# Replacements in a nanobody against a YdhG-like protein

The target, from a Propionibacteriales YdhG-like domain-containing protein: MAESEFANVDDYLATQPAEVREVLENVRQVLHDAVPGAGETISYNMPTLTLDDKPLLYFSGWKQHISLYPIPPVDEDLAAAITPYIAGKGTLKFPLQEPIPYDLVARIAGAFVAGRGK

The starting nanobody: QVQLQESGGGLVQPGGSLRLSCAASGRTSITLYMGWFRQAPGKGREFVASIELIGGYTDYTDSVKGRFTISRDNAKNTMYLQMNNLKPEDTATYYCARILYYDPPAERWNVDHWGQGTQVTVSS

Predicted structure:
Amino acid sequence: MAESEFANVDDYLATQPAEVREVLENVRQVLHDAVPGAGETISYNMPTLTLDDKPLLYFSGWKQHISLYPIPPVDEDLAAAITPYIAGKGTLKFPLQEPIPYDLVARIAGAFVAGRGK
Amino acid sequence: QVQLQESGGGLVQPGGSLRLSCAASGRTSITLYMGWFRQAPGKGREFVASIELIGGYTDYTDSVKGRFTISRDNAKNTMYLQMNNLKPEDTATYYCARILYYDPPAERWNVDHWGQGTQVTVSS
């Protein structure tokens, strides 16, 4: 594993502008609520949600958006819901200038858990 | 649960064309991508092309852009790789793959099922 510039998610969040930090804290909480038993760490210099000590998904803050990676296997309804946020292969971007769809973030996290049960 | 059947490989001269087929059966409604990988002798398996099953978005490795086209026939649940202007360096075993997701931080395609492979040989 590559060395990280942040010791933990709290340290990462402390470096973010207040508006971005507030959104990321909300995303963090939503992800933990959606994935019971999840842990967290820093991988690739960004917050990483883990399950069973394995990376599940990553989230990060940017000047005008937040990002969520990767895009999980999804059914048709969830695929339609995430389509406006697809910003390249495996990347979702949520503009800060619009309401963050936290219910959608929860659904995305749930899809990762469902995929692991295969 | 998921079964992948490749066909269409063979021997072809440089500049020729082949069309690979991959028939998929089983549950595919949750999987976002399918794709083709290839493995030349003495090398690791490398990504060639992918297609998003719901949106139809396609991606290609640089060395095949403009020469290979991935497509899908939803009615037949079959994926194709049209390979034009084949070169000796395209010689490899080509594998159909069911891809769970692409991981941008890791730069890795996460494959959960592979086909048996079909040989493509490009030589004069």

The site spans target loops at Tyr44, Pro70 to Asp75 and Ile86 to Gly90, strand residues Met46, Tyr58 and Tyr69, and a helix around Ala79. Nothing here is measured in a lab: structures and outcomes alike are computed.

Each design is compared with its parent, the best so far. Replaced residues are always the nanobody's, numbered sequentially rather than by an antibody scheme.

## Design 1: Tyr33 to Phe, Pro105 to Ile, Ala106 to Arg

What is the predicted net effect on binding?

Result: A large loss, with no reliable pose. In the parent's CDR3, Pro105 nestles against target Tyr44, Met46, Tyr58 and Tyr69, and Ala106 against Tyr44. Tyr33 in CDR1 only grazes target Lys89 and Gly90. No single replacement can be blamed.

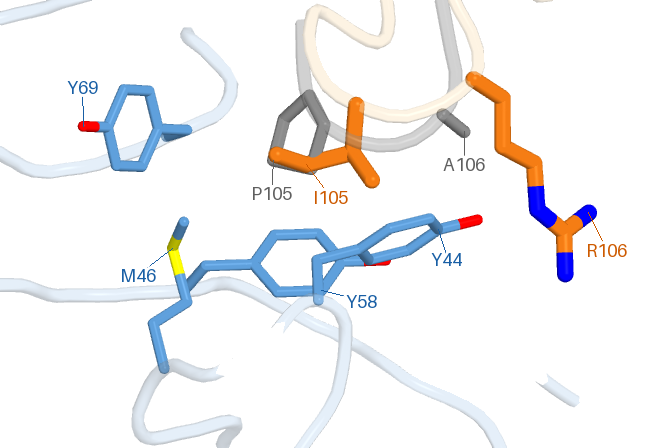
Pro105 to Ile and Ala106 to Arg on the parent's pose near Tyr44 and Tyr58, with old side chains gray, new ones orange and target residues blue. Dashes in these pictures mark polar contacts in a single prediction; the text goes by what most predictions agree on, which may be fewer bonds.

## Design 2: Arg98 to Tyr, Tyr102 to Glu, Pro105 to Val

Do you expect these replacements to push affinity up or down?

Result: Far down, in the prediction. Removing Arg98 could ease repulsion from target Lys118, and Glu102 could attract target Lys89, yet no dependable complex emerges. Losing the Tyr102 ring on Lys89, or proline's rigidity, may matter more.

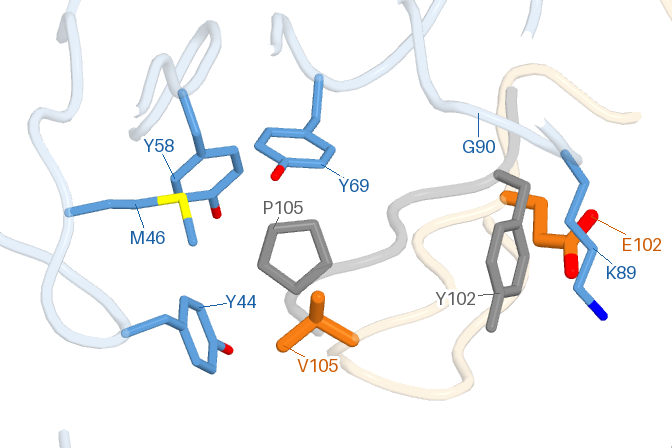
Pro105 to Val and Tyr102 to Glu on the parent's pose, near target Tyr58 and Lys89.

## Design 3: Leu32 to Ala, Tyr102 to Asp, Asp112 to Glu

Is this variant predicted to bind less well than the parent?

Result: Yes, far less well, and its placement is uncertain. The parent has Leu32 on target Ile71, Tyr102 on target Lys89, and Asp112 salt-bridged to target Lys118. Glu keeps the charge, but Ala and Asp give up nonpolar surface, a possible cost.

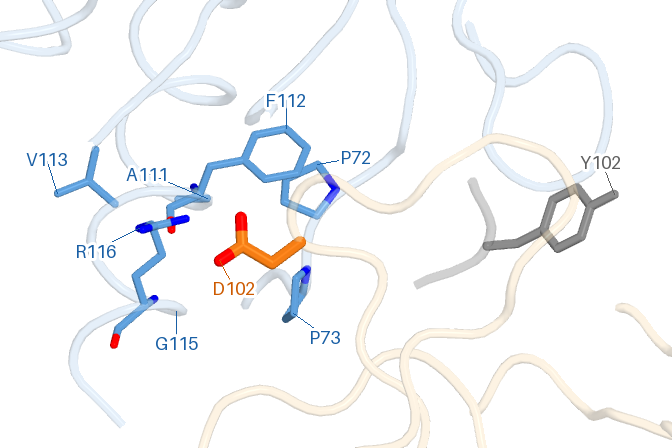
Tyr102 to Asp on the parent's pose, with target Pro72, Pro73 and Arg116.

## Design 4: Tyr102 to Leu, Asp103 to Ser, Pro104 to Ile

Would these count as affinity-maturing changes in the model?

Result: No, predicted affinity erodes sharply. These neighbors originally cover target Lys89 (Tyr102), Tyr58 (Asp103), and Tyr69, Pro70 and Gly90 (Pro104). The variant has no trustworthy pose, perhaps because the CDR3 tip loses its shape.

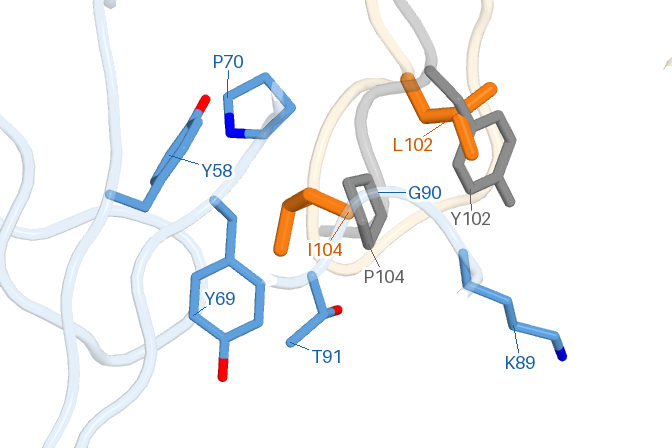
Pro104 to Ile and Tyr102 to Leu, with target Tyr69, Pro70 and Lys89.

## Design 5: Ser29 to Gly, Ala106 to Ile

Would this pair hurt the nanobody's modelled grip?

Result: Yes, predicted binding weakens greatly, leaving no credible arrangement. Ser29 has no stable target contact, while Ala106 meets target Tyr44. Branched Ile may fit poorly there, or Gly may loosen CDR1.

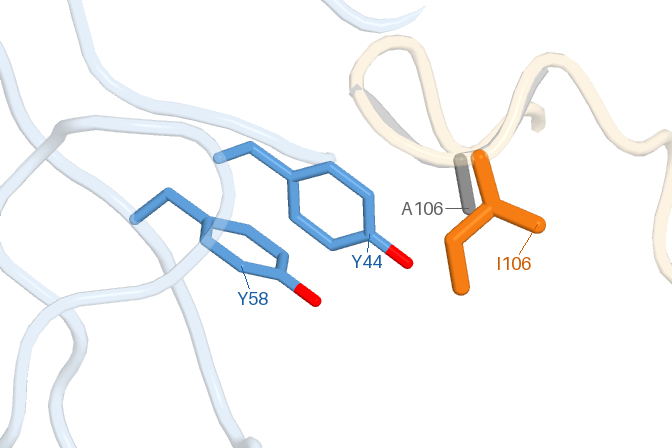
Ala106 to Ile, with target Tyr44 and Tyr58.

## Design 6: Ile30 to Val, Leu32 to Tyr, Pro104 to His

What net change in binding is expected?

Result: A large predicted loss, and the model cannot settle on a complex. Parent Ile30 rests on target Val74 and shares a backbone hydrogen bond with it. Larger, more polar rings may not suit the spots where Leu32 meets target Ile71 and Pro104 meets target Pro70.

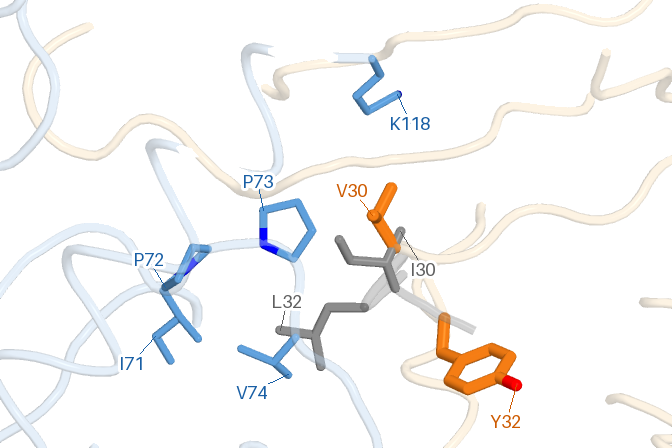
Ile30 to Val and Leu32 to Tyr on the parent's pose, near target Ile71 and Val74.

## Design 7: Pro104 to Ser, Pro105 to Tyr

In your opinion, does predicted affinity rise or fall?

Result: It falls steeply, with no convincing pose. Both prolines lie against the target's tyrosine-rich patch. Replacing them together probably frees the loop's backbone while changing the surface it presents.

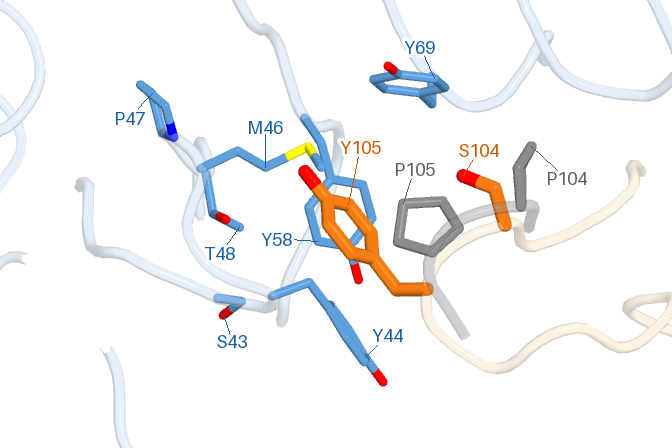
Pro104 to Ser and Pro105 to Tyr on the parent's pose, near target Tyr44, Tyr58 and Tyr69.

## Design 8: Thr31 to Pro, Ile54 to Asn, Arg98 to Gly

Should we expect weaker binding than the parent's?

Result: Yes, much weaker in the model, which cannot place the nanobody reliably. Polar Asn replaces CDR2's hydrophobic contact with target Ala79. Thr31 has no lasting contact and Arg98 sits near target Lys118, but Pro and Gly could reshape their loops.

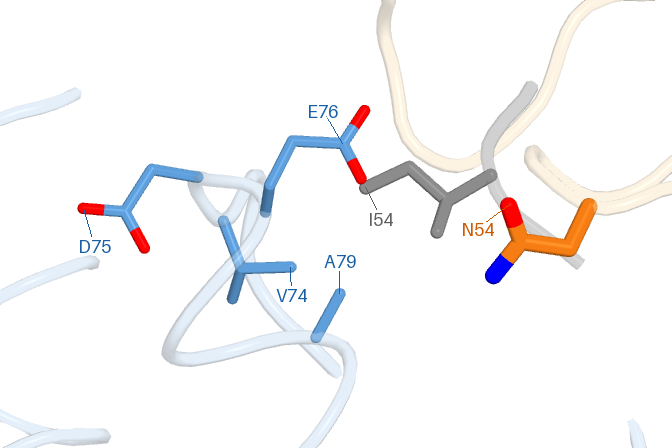
Ile54 to Asn, with target Glu76 and Ala79.

## Design 9: Leu100 to Trp, Tyr101 to Leu, Pro105 to Ser

Is this set predicted to mature affinity?

Result: No, predicted affinity declines. The pose shifts: position 100 moves from target Pro73 to Pro70, and position 101 from Pro70 to target Tyr44, Tyr58 and Tyr69. Ser105 only brushes Tyr44, suggesting it is too small and polar for that patch. Nanobody Pro104 leaves target Pro70 and Gly90, while nanobody Arg27 and Tyr33 gain contacts with target Lys118 and Gly90, respectively.

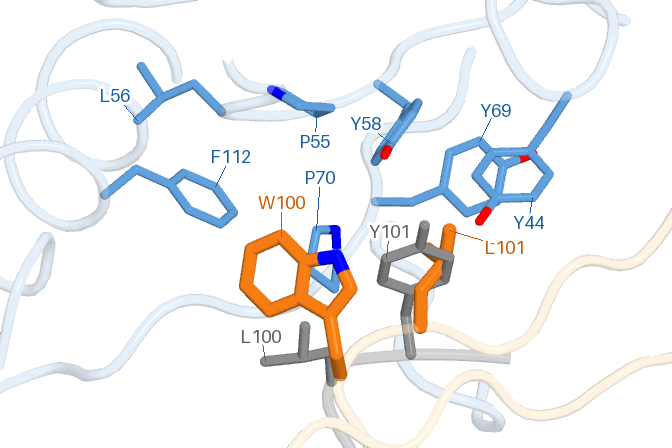
Leu100 to Trp and Tyr101 to Leu, with the parent laid onto the new pose near target Tyr69 and Pro70.

## Design 10: Tyr33 to Phe, Glu52 to Met, Ala106 to Arg

Would these replacements weaken the predicted hold on the target?

Result: No, modelled binding improves, and this becomes the parent. Phe33 and Met52 lie against target Lys89 and Ile86, respectively, where their predecessors made only glancing contact. Arg106 stays on target Tyr44. Nanobody Tyr57 gains target Gly88 and Lys89, though Pro105 loses target Tyr69.

Methionine plausibly suits hydrophobic Ile86 better than charged glutamate does. Phe33 and Arg106 also appear in design 1, so their combination's fate depends on position 52, position 105 or both.

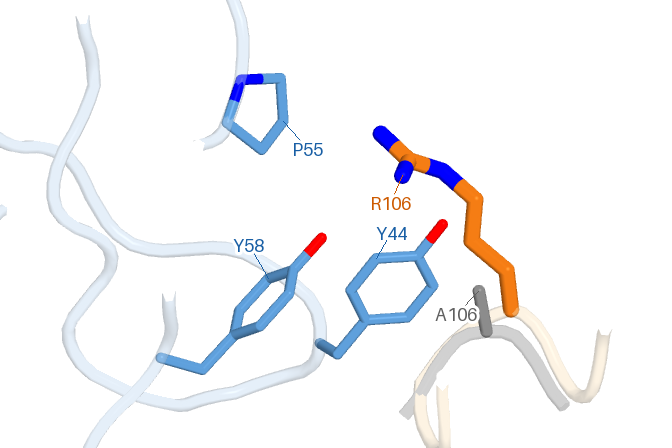
Ala106 to Arg, with target Tyr44, Pro55 and Tyr58.

## Design 11: Tyr57 to Trp, Leu100 to Val, Tyr101 to Trp

On balance, what happens to computed binding?

Result: A large net loss. Position 57 still meets target Gly88 and Lys89, position 100 target Pro73, and position 101 target Pro70 and Pro73. These unchanged contacts do not explain the drop.

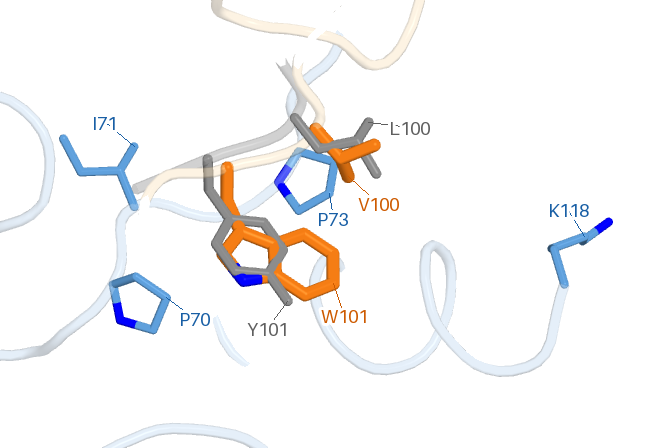
Tyr101 to Trp and Leu100 to Val, with target Pro70 and Pro73.

## Design 12: Gly55 to Ala, Tyr101 to Leu, Pro105 to Ile

Which way do you think predicted affinity moves?

Result: Up, so all three replacements carry forward. Ala55 adds a methyl group against target Ile86, where Gly made no steady contact. Leu101 keeps target Pro70 but releases Pro73. Ile105 holds target Tyr44, Met46 and Tyr58 and regains Tyr69. Nanobody Tyr57 trades target Lys89 for Ile86, while Met52 reaches Lys89.

Fuller hydrophobic packing may explain the gain. Ile105 and Leu101 each appear in an earlier, weaker design, so the accompanying residues evidently matter.

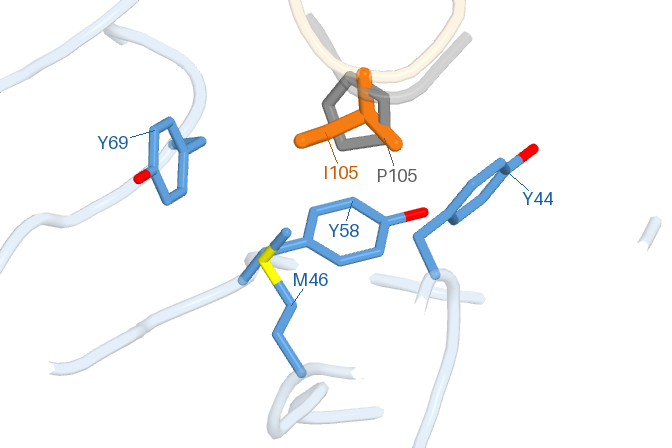
Pro105 to Ile, with target Tyr44, Met46, Tyr58 and Tyr69.

## Design 13: Ile30 to Leu, Trp109 to Tyr

Is this variant expected to bind less well than its parent?

Result: No, it is predicted to bind better and becomes the parent. Ile30, by now against target Glu76, gives way to a leucine lying along target Pro73, Val74 and Asp75. Tyr109 only skims target Lys89, which Trp109 covered, and nanobody Ile105 loses target Tyr69. Leucine's broader contact may drive the gain, but neither replacement is tested alone.

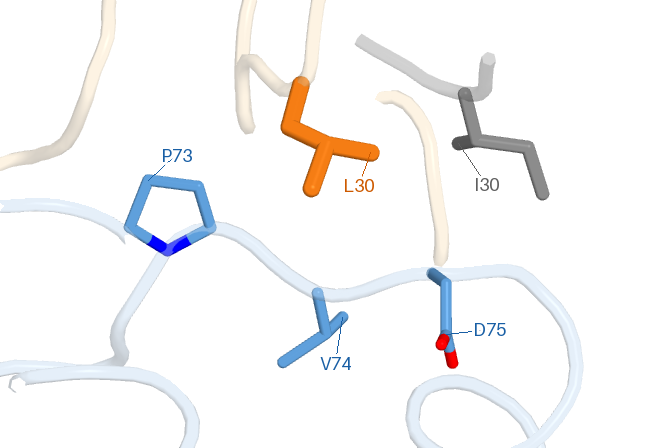
Ile30 to Leu, with the parent laid onto the new pose near target Pro73, Val74 and Asp75.

## Design 14: Leu101 to Tyr, Arg106 to Ala

Would the model regard these as affinity-maturing?

Result: No, predicted affinity drops sharply. Tyr101 adds target Pro73 to its Pro70 contact. Arg106 only grazes target Tyr44 and Tyr58, and Ala106 just Tyr44. Such small contact changes do not account for the loss.

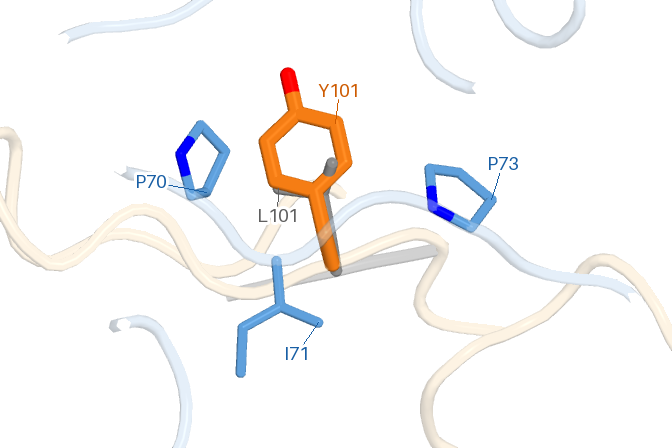
Leu101 to Tyr, with target Pro70, Ile71 and Pro73.

## Design 15: Ile54 to His, Tyr57 to Phe

Would this pair hurt the computed grip?

Result: Yes, predicted binding weakens. Ile54 spans target Ala79, Ile82 and Ile86, whereas the more polar His keeps only Ala79. Phe57 still touches target Gly88 but lacks the hydroxyl that likely makes Tyr57's hydrogen bond to that residue's backbone, and it leaves Ile86. Nanobody Ile105 also loses target Met46. Either replacement could contribute.

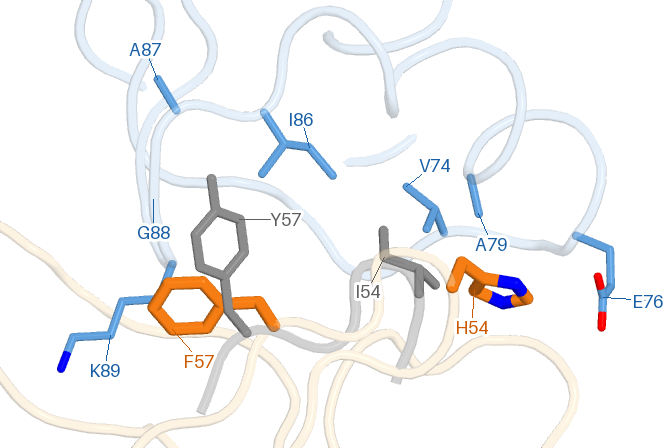
Ile54 to His and Tyr57 to Phe, with target Ala79, Ile86 and Gly88.

## What this target wants

Design 13 is the best overall, with a confidently modelled interface and far better predicted binding than the start. It carries Leu30, Phe33, Met52, Ala55, Leu101, Ile105, Arg106 and Tyr109.

Its sequence: QVQLQESGGGLVQPGGSLRLSCAASGRTSLTLFMGWFRQAPGKGREFVASIMLIAGYTDYTDSVKGRFTISRDNAKNTMYLQMNNLKPEDTATYYCARILLYDPIRERYNVDHWGQGTQVTVSS

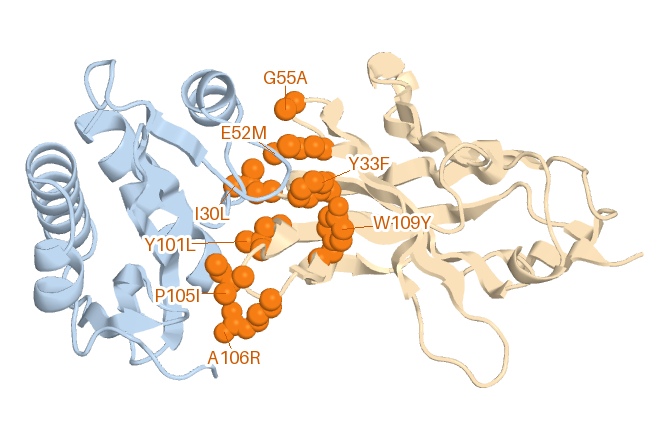
The final complex, with the target pale blue, the nanobody pale orange and side chains that differ from the start as orange spheres.

The predictions favor broad hydrophobic coverage, though every replacement is judged in a group. Nanobody Met52, Ile54 and Ala55 gather around target Ile86, with Tyr57 hydrogen-bonding to the backbone of target Gly88. Aliphatic Leu30, Leu32 and Leu101 line the target's Pro70 to Asp75 loop. Nonpolar Pro104 covers target Tyr69, Pro70 and Gly90, and Ile105 meets target Tyr44, Met46 and Tyr58. Target Lys89 takes aromatic packing from Phe33 and Tyr102 and a salt bridge from Asp59.

The predictions disfavor designs that replace Pro104 or Tyr102, put polar residues at 54 or 105, or revert Leu101 and Arg106 together.